# Mutating a minibinder against Ubiquitin-related modifier 1

The target was Ubiquitin-related modifier 1 from saccharomyceta.

Target sequence: MSLPVKLEFLTNSCKSGGLDVIFGGERYHKISLESNTDGSPVKLRDLIKYIVDNMIKDEKDINVFLENGTIRPGILTLINDTDWELEGEEEYELEAGDVIAFTSTLHGG

Starting binder sequence: GEEEQREIKERLERIAQRLELYLELLEELKKSPEDHSRMIEIIENVIRGLLDFMEELAKVSREKEKFLRRAARFRREFRRILAQ

The two are predicted to dock like this:
């Protein structure tokens, strides 16, 4: 069973270095995640791995998205318009049709 | 217990750090010459939700007064930005 989710890579267009740059400028993505073979829930950490493995083309760009094995602290992560802290962060269990948004707060400049 | 209080404190600190970033983002979006109305609405609601959660979580913290004062500062900053 595949799990359809929508990804949004948002940036303040007034600032350089936004997340959309490392994804080829495409802001919106529809993807399908594979169900786990052991029947366990597909979690946000699985989506993060998918993004790194399949959507970041240049390995140097991984550190724009991750720091210390998780989403870089300067990236705000929204699950259906709610900060991921309120939903369990990487432990959040994805549901079909979820909208996951990542936005970078660029350092002023 | 001590372990639960450590986890509560760490969570409150993460929320506070996140609120700083959301408030910065909100202010930048409102200053932008481009129309960011949908994103502004989303971020405002996110800030409200985090502040509400921070205040509720602070009530069970051994550092309740510290975190409630921090939440009050965030609400004042939020109000300032909304008035722009």
């Amino acid at each position: 069973m595949s799990l359809p989710v929508k990804l949004e890579f948002l940036t303040n267009s007034c600032k350089s270095g936004g997340l959309d740059v490392i994804f080829g400028g495409e802001r919106y993505h529809k993807i399908s995640l594979e169900s786990n073979t052991d029947g366990s829930p597909v979690k946000l950490r699985d989506l993060i791995k998918y993004i790194v493995d399949n959507m970041i083309k240049d390995e140097k760009d991984i550190n724009v998205f991750l720091e210390n094995g998780t989403i870089r602290p300067g990236i705000l992560t929204l699950i259906n318009d709610t900060d991921w802290e309120l939903e369990g962060e990487e432990e959040y269990e994805l549901e079909a049709g979820d909208v996951i948004a990542f936005t970078s707060t660029l350092h002023g400049g | 217990g001590e372990e639960e209080q450590r986890e509560i404190k760490e969570r409150l600190e993460r929320i506070a750090q996140r609120l700083e970033l959301y408030l910065e983002l909100l202010e930048e979006l409102k200053k932008s010459p481009e129309d960011h109305s949908r994103m502004i609405e989303i971020i405002e609601n996110v800030i409200r939700g985090l502040l509400d959660f921070m205040e509720e979580l602070a009530k069970v913290s051994r550092e309740k007064e510290k975190f409630l004062r921090r939440a009050a500062r965030f609400r004042r900053e939020f109000r300032r930005i909304l008035a722009q």

All structures and effects described here were computed rather than measured, with each outcome drawn from a comparison of predicted interfaces.

## Helix 1 along target L76, E85 and P73

Round 1 introduced L21Y/Y22V/E24Q into helix 1 of the starting binder, which served as the first parent, the design to beat. Binder L21 had rested against target L76 and T105. Binder Y22 had lain against target L76, L78 and D83 and hydrogen bonded to D83, while binder E24 had no consistent partner.

The variant ranked far worse and was discarded. It could not be placed reliably on the target, so no new contacts could be read. Enlarging one interface side chain while stripping its neighbour of a ring and a hydroxyl may have spoiled the fit, but the mutations could not be judged separately.

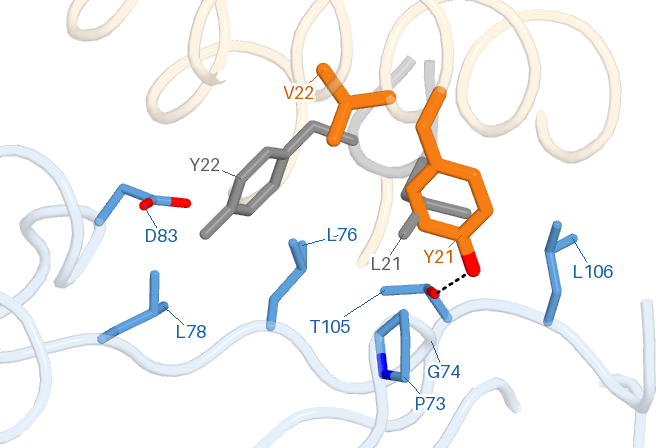
Binder L21Y and Y22V near target L76, L78, D83 and T105, with old side chains in gray, new ones in orange and target residues in blue. Each close-up shows one of several predicted models, with close polar atoms joined by dashes; the discussion ignores those that don't recur across predictions.

Round 2 tested I15N, also on helix 1, where the isoleucine had leaned on target E85. Predicted binding was much weaker, and the parent was kept. The asparagine only grazed E85, and binder R14 lost its salt bridge to target E89. Glutamate has a nonpolar stem beneath its charged tip, which isoleucine probably covered better than a small polar amide could.

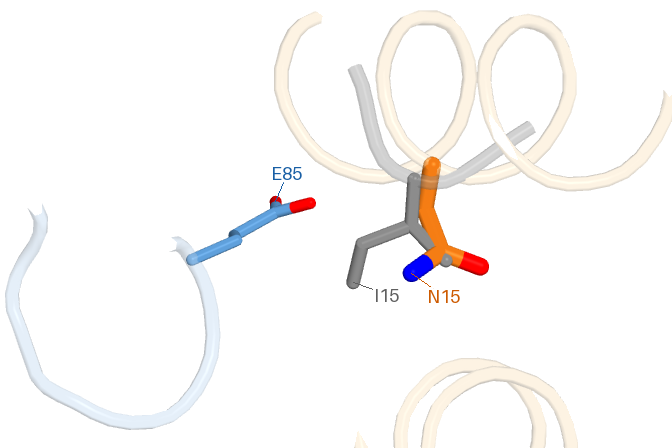
Binder I15N beside target E85.

In round 3, Q17F replaced a helix 1 glutamine that had made no lasting contact with the target. The modelled interface improved, and this variant became the parent. The new ring settled against target P73, although binder M39 lost contact with target L10. Aromatic faces pair well with proline rings, so the gain plausibly came from covering a surface that glutamine had left unused.

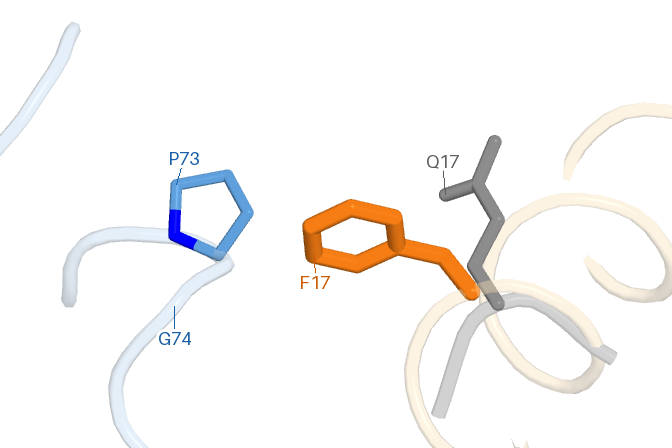
Binder Q17F with target P73 and G74.

Round 4 made the single mutation L21F. In the new parent, this leucine sat against target G74 and L76. Predicted affinity decreased sharply, and leucine was retained. No dependable binding arrangement emerged for the variant. Because phenylalanine is also hydrophobic, size or shape was the likelier problem, a reading consistent with the tyrosine tried here in round 1.

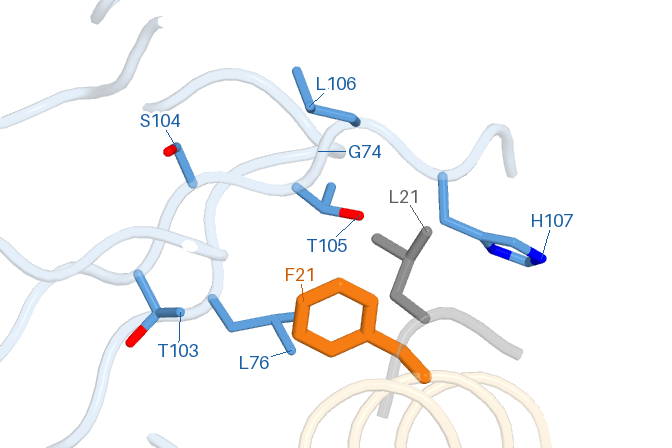
Binder L21F among target G74, L76, T105 and H107.

## The acidic patch and the interface rim

Round 5 combined R18A/L21N/H36F. Binder R18, on helix 1, had formed salt bridges with target D83, E85 and E89 while lying against L76 and E85. Binder L21 had touched target G74 and L76, and the binder's loop residue H36 had no regular partner.

The combination ranked worse and was dropped. Alanine scarcely reached target L76 and D83, asparagine still met L76, and phenylalanine found target N12. Binder M39 also regained target L10. Removing a positive charge from an acidic patch was a likely cost, though the polar residue at position 21 may have contributed.

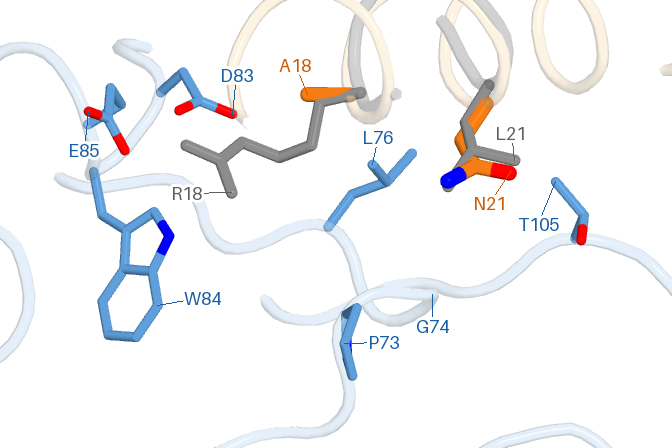
Binder R18A and L21N facing target G74, L76, D83 and E85.

Round 6 tried E24I, at a helix 1 glutamate that had not engaged the target. Predicted binding was essentially unchanged, so the parent stayed. Isoleucine found no stable partner either, suggesting that neither charge nor hydrophobicity mattered much here in this background.

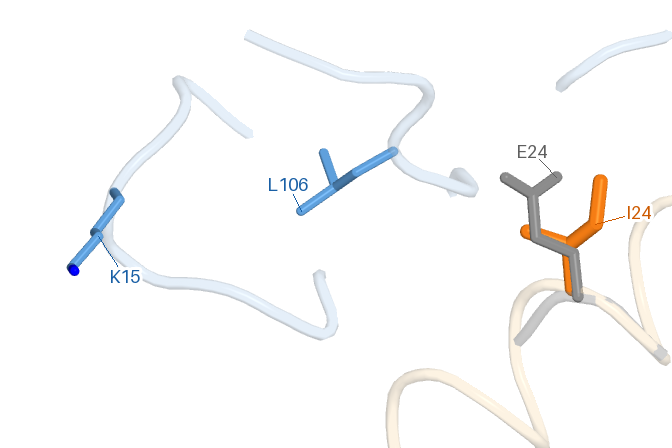
Binder E24I with target K15 and L106.

Round 7 brought together R11N/I15T/V46S. On helix 1, binder R11 had held target E85 through a salt bridge, close packing and a hydrogen bond to its backbone, and binder I15 had touched the same glutamate. On helix 2, binder V46 had met target L78.

The modelled interface deteriorated greatly, and none of these mutations was kept. Threonine hydrogen bonded to target E85, but asparagine hardly reached it, and serine only skimmed target L78, D81, T82 and D83. Binder R14 lost its salt bridges to target E85 and E89, as did binder R18 to target D83. New packing appeared between binder I42 and target L78, and from binder L50 and F53 to target E85. These additions apparently could not make up for a disrupted charge network and looser packing at position 46, though no single mutation could be blamed.

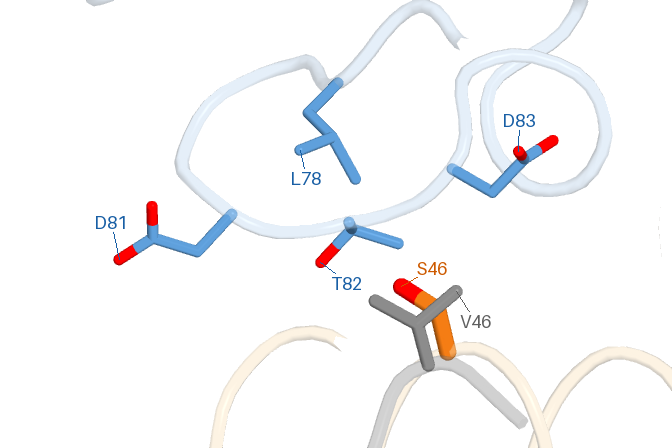
Binder V46S near target L78, D81, T82 and D83.

In round 8, I15F put an aromatic ring in place of the isoleucine that lay against target E85. Predicted affinity decreased, and the parent stood. Phenylalanine maintained that contact, but binder R14 and R18 both lost their salt bridges to target E89, and binder L25 parted from target N12. The larger side chain may have nudged the helix out of position. Together with the asparagine and threonine variants, this suggested a need for a medium-sized nonpolar residue.

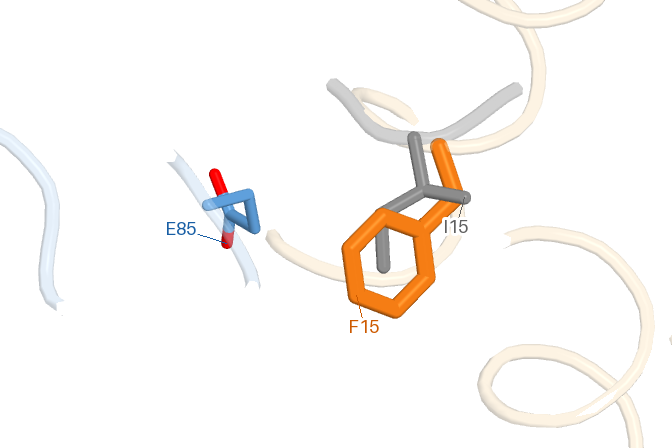
Binder I15F beside target E85.

Round 9 isolated H36F, at the loop histidine that had lacked a target partner. The variant ranked about the same and was not adopted. As in round 5, phenylalanine touched target N12 and binder M39 met target L10, so added contacts did not necessarily make a better design. The result also pointed to R18A, L21N or both as the source of that earlier decline.

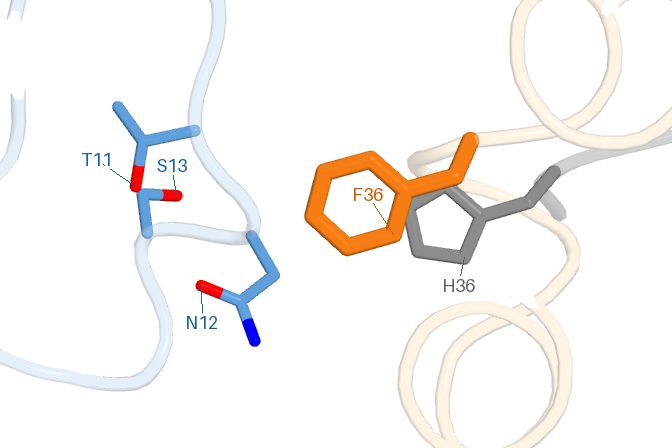
Binder H36F with target T11, N12 and S13.

## The surface from target P73 to L76

Round 10 applied F17L to the ring that rested on target P73. Predicted binding was weaker, and phenylalanine stayed. Leucine made only glancing contact with the proline. With both glutamine and leucine ranking below phenylalanine, the ring's reach and flat face seemed to matter beyond hydrophobicity alone.

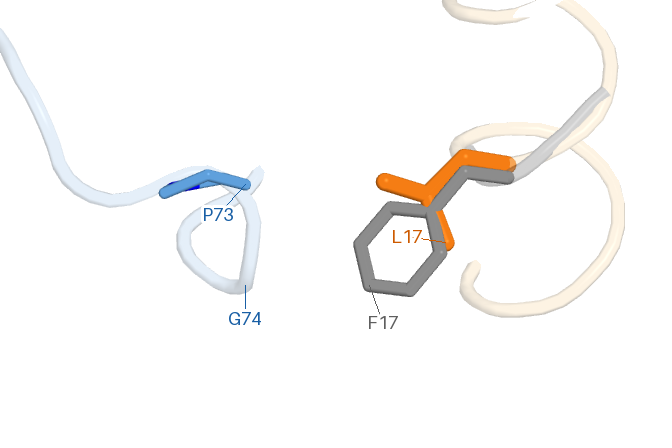
Binder F17L next to target P73 and G74.

Round 11 introduced L21Q/H36S/K66R. Binder L21 had contacted target G74 and L76, whereas H36 in the binder's loop and K66 on its helix 3 had no persistent contacts. The modelled interface deteriorated, and the set was rejected.

Glutamine stayed against target L76 and hydrogen bonded to the backbone of G74, while the other new residues remained unengaged. Binder R38 gained a salt bridge to target E8, and binder M39 again reached target L10. These contacts did not explain the decline. One possibility was that shielding a polar amide from water cost more than its hydrogen bond returned, which would also fit L21N, but neither amide was tested alone.

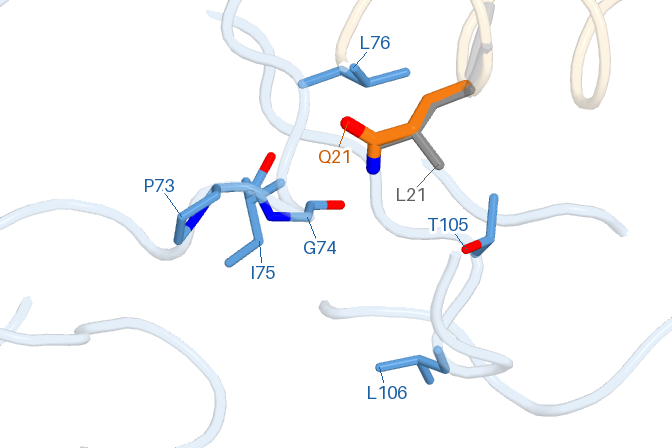
Binder L21Q among target P73, G74, L76 and T105.

## The helical face across target L78 to E89

Round 12 tested R14F/E34K/L50V. Binder R14, on helix 1, had paired with the charges of target E85 and E89. Binder L50, on helix 2, had lain against target D83, and the binder's loop residue E34 had no fixed partner. Predicted affinity decreased steeply, leaving the parent in place. The variant's position on the target was too uncertain to interpret. Lost salt bridges and a shorter side chain on helix 2 were both plausible causes.

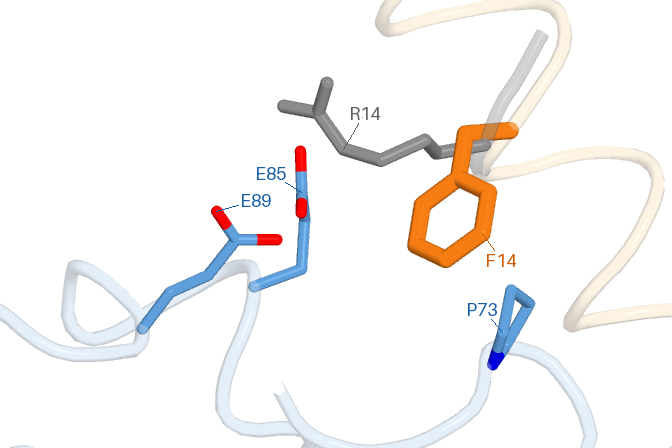
Binder R14F with target P73, E85 and E89.

Round 13 spread E24I/G49A/F74I across helices 1, 2 and 3, respectively. Binder G49 had just brushed target L86, while binder E24 and F74 had made no sustained contact with the target. The variant ranked better and became the parent, with Q17F still in place.

Binder I24 now lightly touched target T105 and H107, binder A49 still only brushed target L86, and binder I74 remained unengaged. Binder R18 even lost its salt bridge to target E89. The contacts thus offered no clear reason for the gain. Alanine favors a helix more than glycine does and might have steadied helix 2, but this was not isolated. Since E24I alone had been neutral, the benefit presumably required at least one of the other mutations.

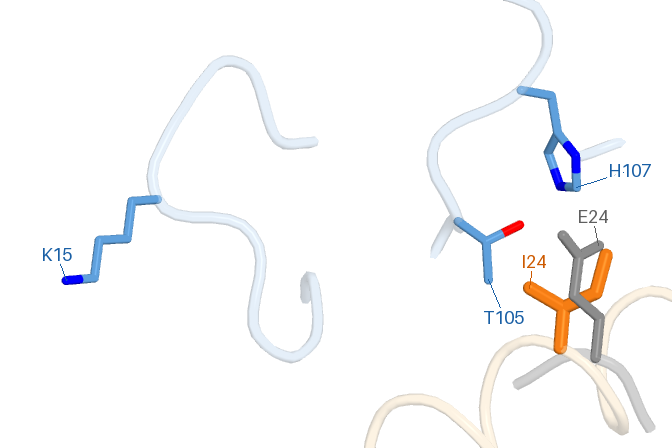
Binder E24I near target K15, T105 and H107.

Round 14 made F17Y/L25N/V46K in the new parent. On helix 1, binder F17 had covered target P73 and binder L25 had touched target N12. On helix 2, binder V46 had sat against target L78. Predicted binding was far weaker, and the variant was set aside without a trustworthy model of its complex. A long, charged lysine seemed poorly suited to facing a leucine, much as the polar serine had in round 7. Both came with other mutations, however, so this remained an inference.

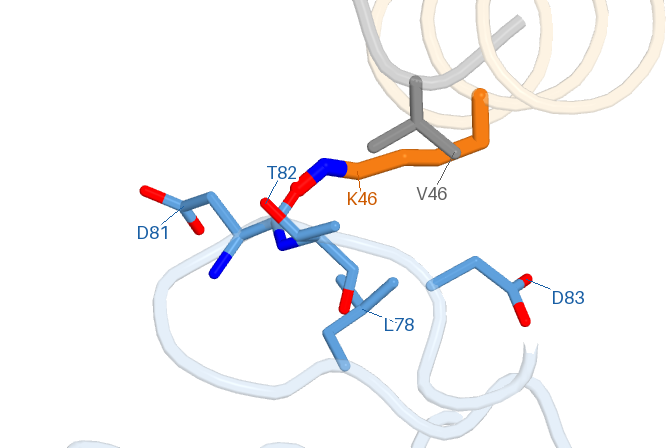
Binder V46K facing target L78, D81, T82 and D83.

In round 15, K64E reversed the charge of a helix 3 residue that had no regular contact with the target. The modelled interface was about as good as before, and the mutation was not carried forward. Glutamate likewise found no partner, probably lying too far from the target for its charge to count.

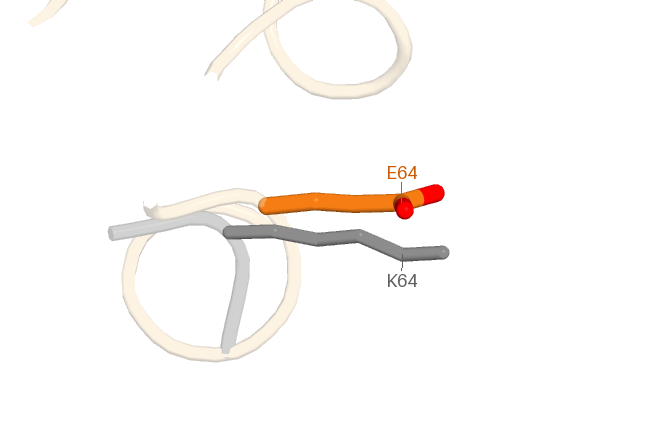
Binder K64E, with no target residue close enough to be drawn.

Round 16 tested R18L alone. In the parent, this helix 1 arginine lay along target L76 and D83 and formed salt bridges with D83 and E85. The variant ranked far worse and was discarded. No convincing bound arrangement was predicted. Leucine offers nonpolar bulk but cannot pair with carboxylates, so the position probably depended on arginine's charge and length, in keeping with the R18A combination of round 5.

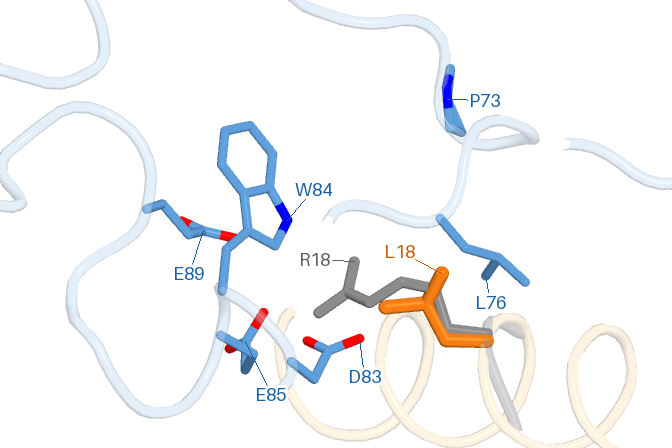
Binder R18L, laid onto the parent's pose, near target L76, D83, E85 and E89.

## The whole interface

The best design was the parent established in round 13. It carried Q17F/E24I/G49A/F74I, ranked better than the starting binder and had a confidently predicted interface.

Final binder sequence: GEEEQREIKERLERIAFRLELYLILLEELKKSPEDHSRMIEIIENVIRALLDFMEELAKVSREKEKFLRRAARIRREFRRILAQ

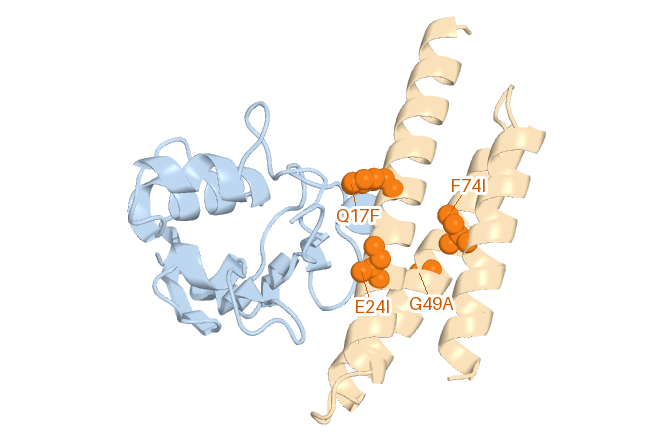
The whole final complex, with the target in pale blue, the binder in pale orange and side chains that differ from the start as orange spheres.

Against this target, the predictions favored a binder whose first helix presented arginines to the acidic patch. Binder R11 met target E85, binder R14 met E85 and E89, and binder R18 met D83 and E85, with the evidence most direct for R18. They also favored closely fitted nonpolar residues on that helix: isoleucine at 15 against target E85, phenylalanine at 17 on target P73, and leucine at 21 against target G74 and L76.

Binder Y22 added packing around target L76 and L78 and a hydrogen bond to D83, and binder L25 touched target N12. On helix 2, the binder's hydrophobic I42, V46, L50 and F53 covered target L78, D81, D83 and L86. None of these was mutated alone, so their individual importance was less certain.

The predictions argued against removing the arginines, putting aromatic or polar side chains at 15 or 21, trading the ring at 17 for leucine and, more tentatively, making 46 polar or charged. Single mutations at binder positions 24, 36 and 64 made little difference, and new hydrogen bonds or rim contacts did not rescue variants that disturbed the central residues.